# Computed interface changes in a minibinder for an SCP2 sterol-binding domain

The most distinctive feature of this site is a phenylalanine exposed at the surface of a helix, with a proline before it and a methionine after it. The target is an SCP2 sterol-binding domain-containing protein from a Deltaproteobacteria bacterium; domains of this family are known for binding sterols and other lipids. The binder is a 74-residue helical minibinder. Structures and outcomes alike are computed, not measured: each shift in binding reflects how favorably a structure prediction model rates that variant's interface.

Target sequence: MLGDTKAKGGKKLMSVSTPREFMVDVLPAKLNADPARLAGLDVSILLNIKGDEGGDWVIRIKEQKVEVYEGEIDKPTINIKIKDSDYVKLVNGELSGPRAFMTGKLKFKGDMSAALKLQKLGII

Starting binder sequence: MKEKLELLEKVLKFLKKNRDAEGYYEAFLAAGAVVNDKEVKEELFEIQEEEELSGKEKIKKLIEVLEEYLEENQ

Co-folded model of the target and the binder:
Amino acid sequence: MLGDTKAKGGKKLMSVSTPREFMVDVLPAKLNADPARLAGLDVSILLNIKGDEGGDWVIRIKEQKVEVYEGEIDKPTINIKIKDSDYVKLVNGELSGPRAFMTGKLKFKGDMSAALKLQKLGII
Amino acid sequence: MKEKLELLEKVLKFLKKNRDAEGYYEAFLAAGAVVNDKEVKEELFEIQEEEELSGKEKIKKLIEVLEEYLEENQ
Repeated sequence: MLGDTKAKGGKKLMSVSTPREFMVDVLPAKLNADPARLAGLDVSILLNIKGDEGGDWVIRIKEQKVEVYEGEIDKPTINIKIKDSDYVKLVNGELSGPRAFMTGKLKFKGDMSAALKLQKLGII
Repeated sequence: MKEKLELLEKVLKFLKKNRDAEGYYEAFLAAGAVVNDKEVKEELFEIQEEEELSGKEKIKKLIEVLEEYLEENQ
């Protein structure tokens, strides 16, 4: 769900061209819009996006707030690796998360209990 | 331990009935969350690192890992 919006009932209303557009302009607003969903979460997600449009991004969820910033963090709860072009497809709804995971386009390491919790909440 | 094994049996049955990307993803995470065994978790992640495996082969390997774990733990 790091790339999915409520507008899936029709054609996606907006798309992004780069991971930075999503991480800066979309994701923080989307996750902070529903603080109740974040209750009890204290996690860090390190997203390594490879390629010229990529970068290392941290998504920090704590006290029902989400901070998203470019940078690194030691010992993240979850580390996700993906190419910039694949991430753009994922967040634009052109590539499903499960298929990206199964085909190896999205690689994941970390706390599997936290990952399951985030997945069930629609955050990843 | 008995409760976790029962959950894992349900995850295995679910995966066997849902042999697609969604089933794999959900079963992978659920199994990893239930299994509290470092070596088994490493086996799960190793499946993901096998670039030569098709999705169907990864599903089969996940089933095998779970079946072996259940057999070894009763």

The exposed phenylalanine is F101 of the target. In the starting model, Y24, Y25 and F28 on binder helix 2 pack against it, while the side chain of Q48 on helix 3 hydrogen-bonds to its backbone. Around it, binder A21 and E22 sit near target P98, L29 and A33 lie along target S113 to Q119, and F45 covers target F108, K109 and M112. On helix 4, K58 hydrogen-bonds to the backbone of target M102, which I59 also touches. Each round below changes one or two binder residues in the running best.

## F101 and the helix 2 tyrosines

Y24F/K58N binding outlook: likely negative, by a wide margin. In the starting design, Y24 packs on target F101 and M102, and the K58 side chain hydrogen-bonds to the M102 backbone. The model places neither replacement reliably. Asparagine is shorter than lysine and uncharged, so it may not reach the same backbone, but the two changes came together and their shares cannot be separated. The starting design remains the running best.

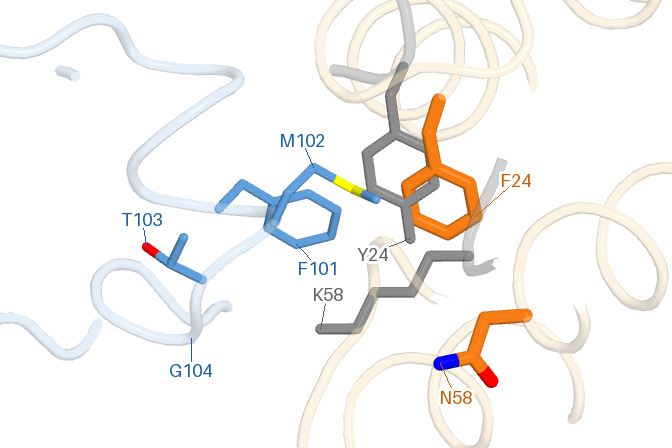
Y24F/K58N, with the old side chains in gray, the new ones in orange and target residues F101, M102, T103 and G104 in blue. Throughout, dashed lines are the polar contacts of just the one model drawn; the description keeps to bonds found in a majority of the models.

Against the running best, Y25F likely loses on binding, and heavily. Y25 packs on target P98, F101 and Q119. F25 keeps F101 and Q119 but exchanges P98 for F108, and E22 also loses its contact with P98. The change removes only a hydroxyl, so the polar end of tyrosine probably matters here. The running best keeps Y25.

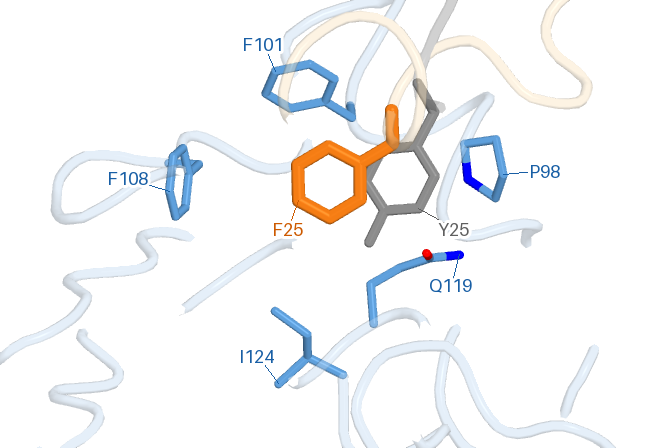
Y25F beside target residues P98, F101, F108, Q119 and I124.

## Glycines near M102 and M112

For the G55F variant, binding to the target probably deteriorates a great deal. G55, on helix 4, only grazes target M102, whereas F55 packs against it properly. The added contact does not pay off in the prediction. A likely reason is that a large aromatic ring needs more room than glycine leaves. The running best is unchanged.

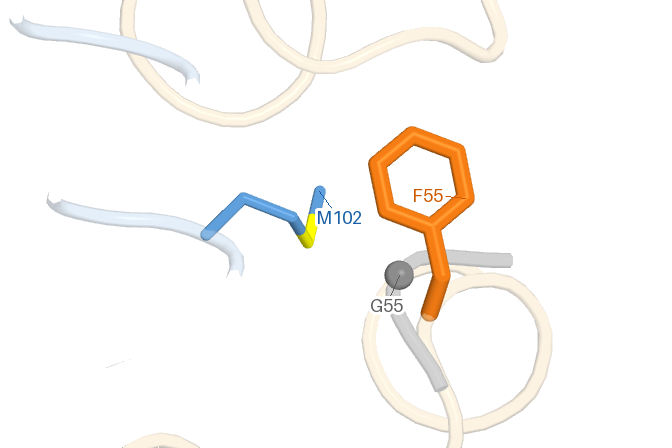
G55F beside target residue M102.

There is reason to expect that G32L makes binding to the target much weaker. G32 on helix 2 makes only slight contact with target M112, and L32 packs on it. In exchange, F28 loses its own packing on M112, and A33 loses S113. The leucine probably takes space that its neighbors were using. G32 stays in the running best.

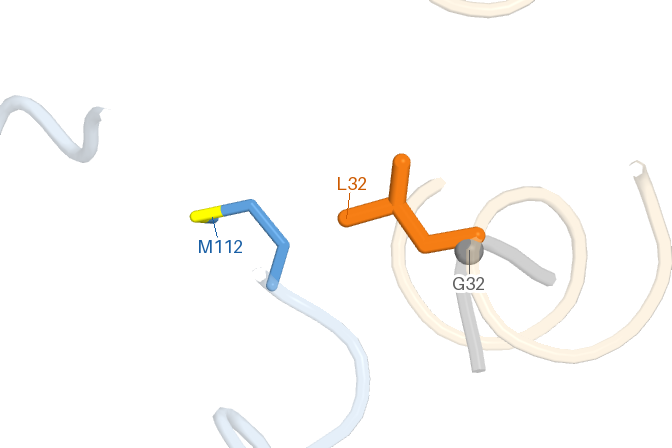
G32L beside target residue M112.

## The strand edge, P98 and K107

Honestly, the F45Y/K56D mutant looks like an improvement in predicted binding, a plain one. F45 packs on target F108, K109 and M112. Y45 keeps K109 and M112, gives up F108, and gains a side-chain hydrogen bond to the backbone of G110. Nearby, the Q48 side chain moves its hydrogen bond from the F101 backbone to that of F108 and also packs on F108 and K107. Position 56 has no steady target contact before or after. Tyrosine's hydroxyl, which phenylalanine lacks, plausibly helps at this strand, although K56D was never tested apart from it. Both changes are carried forward in the new running best.

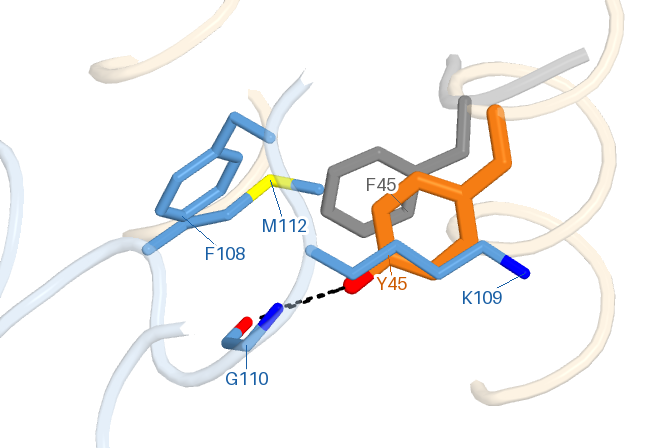
F45Y beside target residues F108, K109, G110 and M112.

It would seem that E22I/Y25Q leaves affinity for the target far lower. E22 packs on target P98, and Y25 packs on P98, F101 and Q119. Neither new side chain is modelled with confidence. Glutamine is polar but has no aromatic ring to lay against F101, which may account for part of the loss; the effect of E22I is not isolated. The running best retains E22 and Y25.

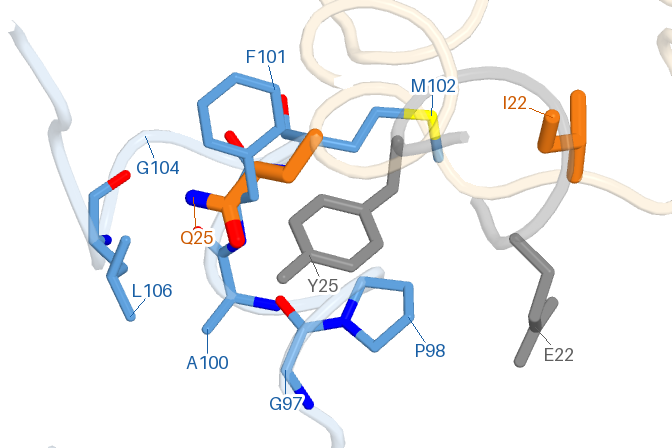
E22I/Y25Q, laid onto the earlier design's pose, with target residues G97, P98, A100, F101, M102, G104 and L106.

Q48A/E51M binding outlook: likely negative, again by a wide margin. In the running best, Q48 packs on target F101, K107 and F108 and hydrogen-bonds to the F108 backbone, while E51 forms a salt bridge with K107. The replacements have no dependable placement. Alanine cannot make a side-chain hydrogen bond and methionine carries no charge to pair with lysine, so both exchanges remove plausible polar support. Which one costs more is unknown. Neither is adopted.

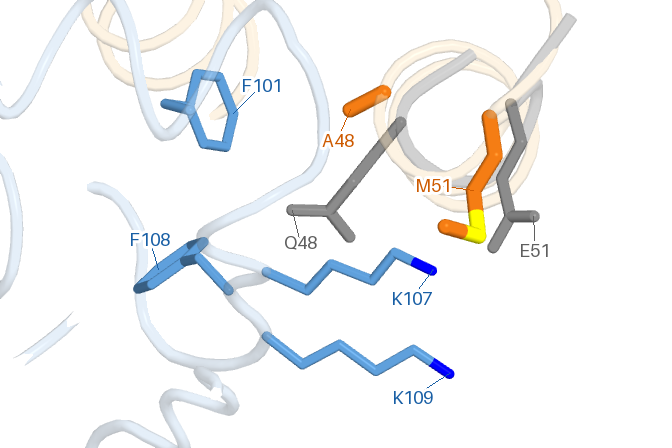
Q48A/E51M, laid onto the earlier design's pose, with target residues F101, K107, F108 and K109.

## Position 33 beside S113

Against the running best, Y24A/A33E likely loses on binding, and by a lot. Y24 packs on target F101 and M102, and A33 sits against S113. The model does not settle on a position for either new residue. Alanine lacks the aromatic surface that Y24 offers F101, and glutamate brings both bulk and charge to a small site. Either could be responsible, and the pair does not say which. The running best stands.

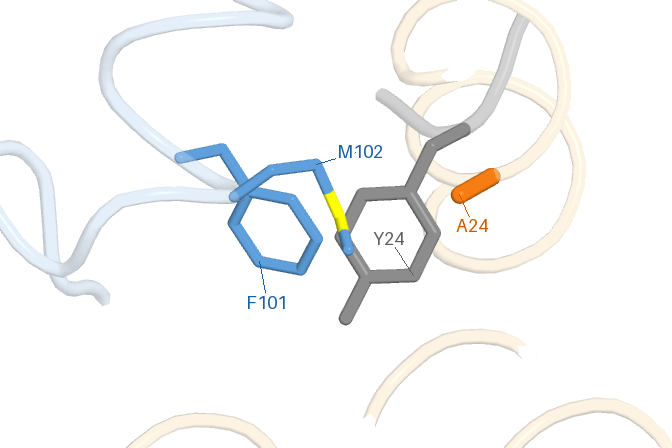
Y24A beside target residues F101 and M102.

For the A33V variant, binding to the target probably deteriorates, this time by a plain rather than a large margin. V33 still packs on target S113 and adds M112. Away from the change, Q48 stops packing on F108, E49 stops packing on K107, and the salt bridge from E51 to K107 disappears. The extra bulk may shift how the binder sits, at the expense of helix 3 and the loop after it. A33 is kept.

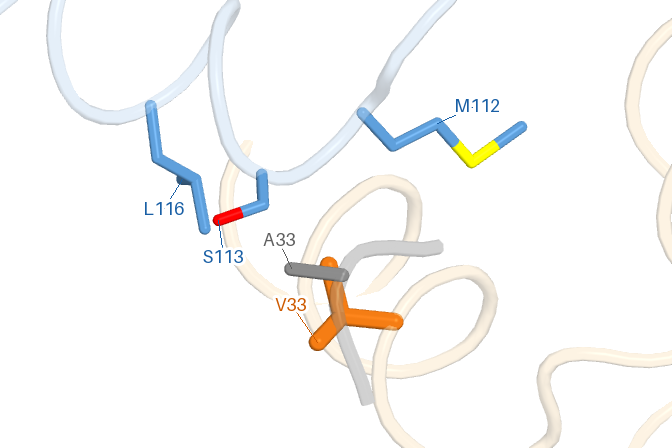
A33V beside target residues M112, S113 and L116.

There is reason to expect that A33L makes binding to the target much weaker. L33 packs on target S113, just as A33 does. The Q48 side chain, however, swaps its hydrogen bond to the F108 backbone for one to the F101 backbone and no longer packs on K107 or F108, while Y45 gains F108. Leucine is larger than valine, and its predicted loss is larger too, which is consistent with a tight fit at this position. The running best does not change.

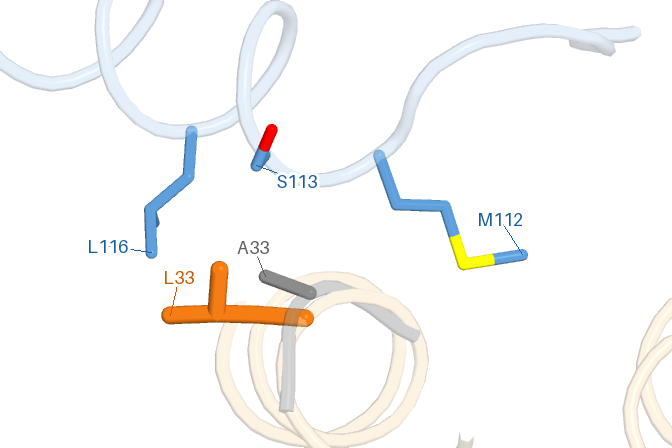
A33L beside target residues M112, S113 and L116.

## P98 again, then the strand

Honestly, the A21Y/E22M mutant looks like a large step backward in predicted binding. A21 packs on target P98, R99 and M102, and E22 packs on P98. Y21 and M22 touch exactly the same residues, so the contacts do not explain the result. Tyrosine is much bigger than alanine, and crowding is one possibility, but the two changes are not separated. The running best keeps the original pair.

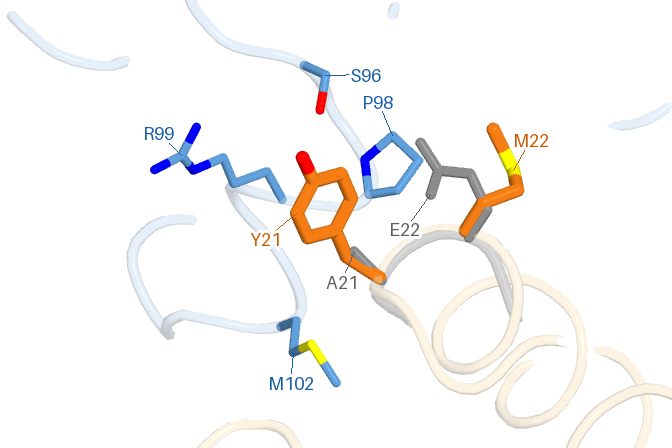
A21Y/E22M beside target residues S96, P98, R99 and M102.

It would seem that Y45G/E49A leaves affinity for the target far lower. Y45 packs on target K109 and M112 and hydrogen-bonds to the G110 backbone; E49 packs on K107 and forms a salt bridge with it. The model gives no trustworthy position for either replacement. Glycine has no side chain to pack and alanine has no charge for the lysine, so both ends of this strand contact probably suffer. The round cannot apportion the loss. Y45 and E49 stay.

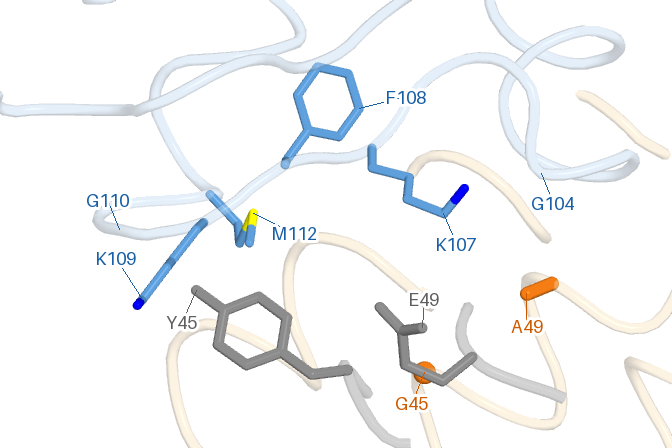
Y45G/E49A beside target residues G104, K107, F108, K109, G110 and M112.

E49D binding outlook: likely positive, by a plain margin. D49 keeps the salt bridge with target K107 but no longer packs along it. Elsewhere on helix 3, the K41 side chain gains a hydrogen bond to the G110 backbone and packs on M112. Aspartate keeps the negative charge on a shorter side chain, which may let the helix settle slightly differently against the strand. E49D joins F45Y/K56D in the new running best.

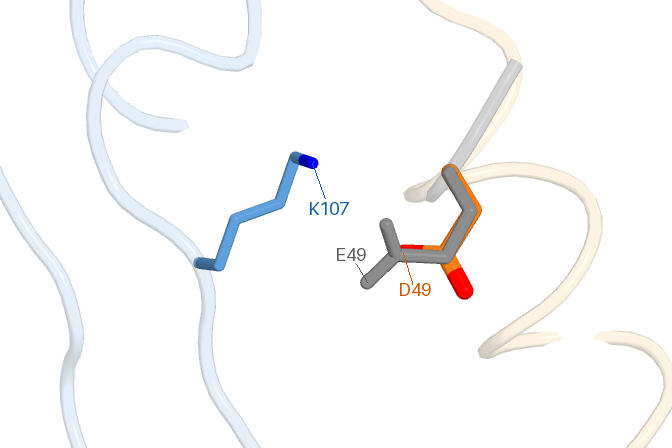
E49D beside target residue K107.

## The M112 to L116 face

Against the running best, D20W/L29W likely loses on binding, by a wide margin. D20 lies in the loop before helix 2 and makes only passing contact with target M102. L29 packs on F108, M112, A115 and L116. Neither tryptophan is placed with confidence. A side chain as large as tryptophan is probably hard to fit where L29 already touches four target residues, though D20W may contribute as well. The running best is left as it was.

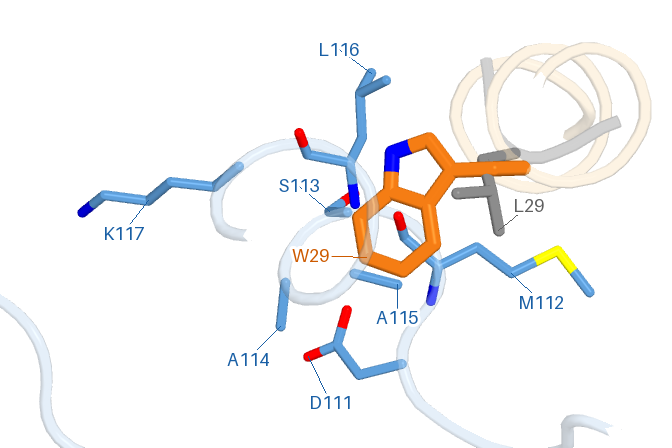
L29W, laid onto the earlier design's pose, with target residues D111, M112, S113, A114, A115, L116 and K117.

For the L29I/A30K variant, binding to the target probably deteriorates, by a plain margin. I29 keeps all four of L29's target contacts, and A30, which only brushes L116, becomes a lysine with no steady contact. The differences lie elsewhere: K41 loses both its hydrogen bond to the G110 backbone and its packing on M112, and L44 loses M112. Isoleucine is the same size as leucine but branches differently, so shape may matter here. Neither change is carried forward.

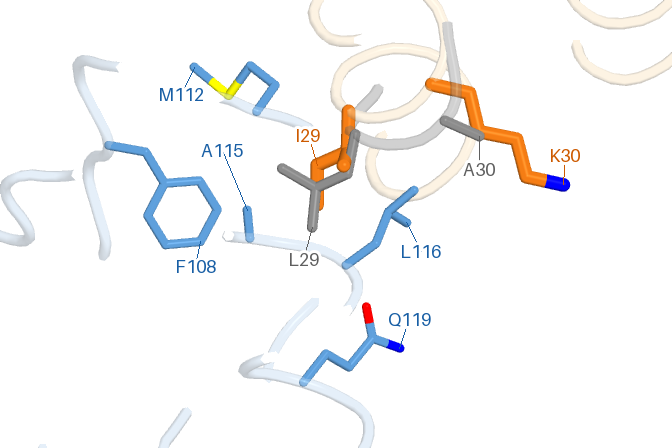
L29I/A30K beside target residues F108, M112, A115, L116 and Q119.

There is reason to expect that F28V makes binding to the target much weaker. F28 packs on target F101 and M112; V28 holds on to F101 only. Valine is smaller and has no aromatic ring, so it probably covers too little of the surface between these two residues. F28 remains in the running best.

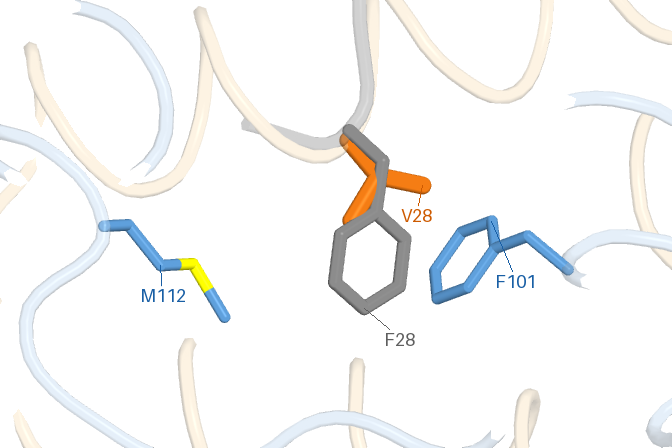
F28V beside target residues F101 and M112.

Honestly, the D20E/A33L mutant looks like a large step backward in predicted binding. D20 has only a slight contact with target M102, and A33 now packs on both M112 and S113. The model is unsure of both new side chains. A33L was also costly by itself in an earlier background, so leucine's bulk is a reasonable suspect, while the effect of D20E stays open. The running best keeps D20 and A33.

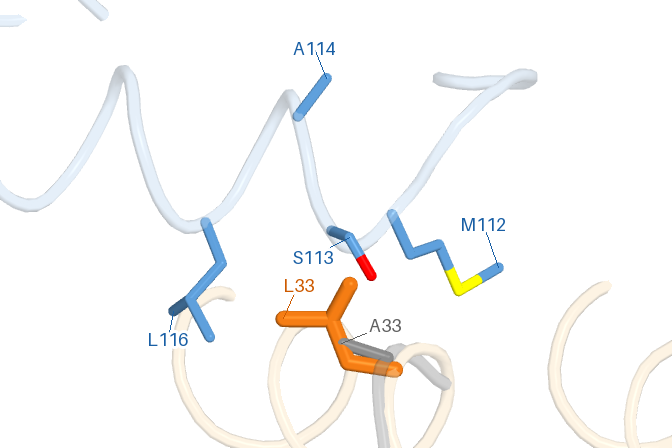
A33L, laid onto the earlier design's pose, with target residues M112, S113, A114 and L116.

It would seem that L29I leaves affinity for the target lower, by a plain margin. I29 keeps F108, A115 and L116 but drops M112, which F28 also loses. K41 again gives up its contacts with G110 and M112, as it did when A30K was present. Isoleucine at position 29 is therefore enough for a predicted loss without A30K, and its different branching remains the likeliest reason. L29 stays.

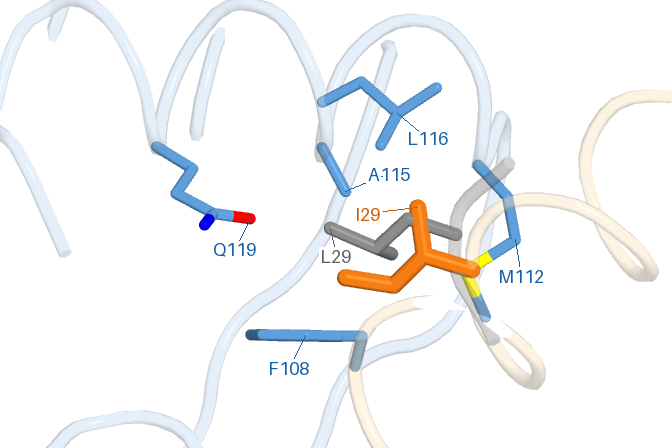
L29I beside target residues F108, M112, A115, L116 and Q119.

## The complete design

The overall best is the starting design with F45Y, K56D and E49D. Its predicted binding is far better than that of the start, and the model is confident of its interface.

Best binder sequence: MKEKLELLEKVLKFLKKNRDAEGYYEAFLAAGAVVNDKEVKEELYEIQDEEELSGDEKIKKLIEVLEEYLEENQ

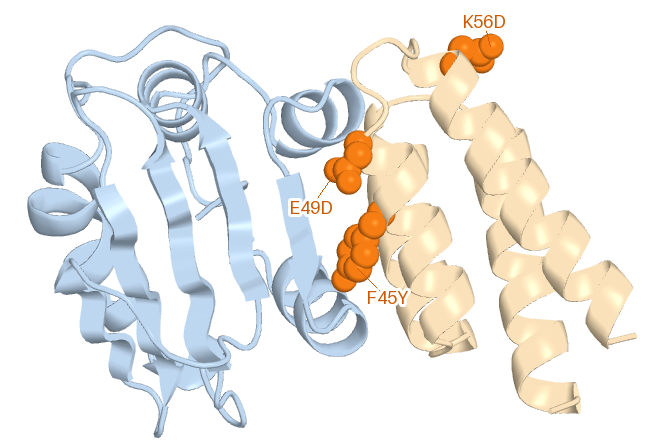
The whole complex, with the target in pale blue, the binder in pale orange and the side chains that differ from the start as orange spheres.

## What this target wants from a binder

The predictions favor an aromatic helix over target F101. At position 25 the tyrosine itself matters, since losing only its hydroxyl is costly. F28 needs its full aromatic size to span F101 and M112. Y24 probably belongs to the same group, but both changes there came with a partner, so its own weight is uncertain.

Beside this aromatic patch, small residues and exact shapes do best. Position 33 favors alanine: valine is worse and leucine much worse. Glycine is favored over leucine at 32 and over phenylalanine at 55, even though the larger side chains gain contact with the target. Position 29 favors leucine over isoleucine. Alanine at 21 and glutamate at 22 look worth keeping near P98, although neither was tested alone.

Along the target strand, the predictions favor polar and charged partners. Tyrosine at 45 can pack on K109 and M112 while hydrogen-bonding to the G110 backbone, though its gain arrived together with K56D. An acidic residue at 49 suits K107, with aspartate preferred to glutamate. Q48 and E51 appear to support the same strand, and K58 to hold the M102 backbone, but each was changed only alongside another residue.

What to avoid, then, is bulk added where the helices lie close to the target, and the loss of polar or charged groups facing the strand. A new contact is not a gain in itself: several variants here add one, or keep all they had, and are still predicted to bind less well.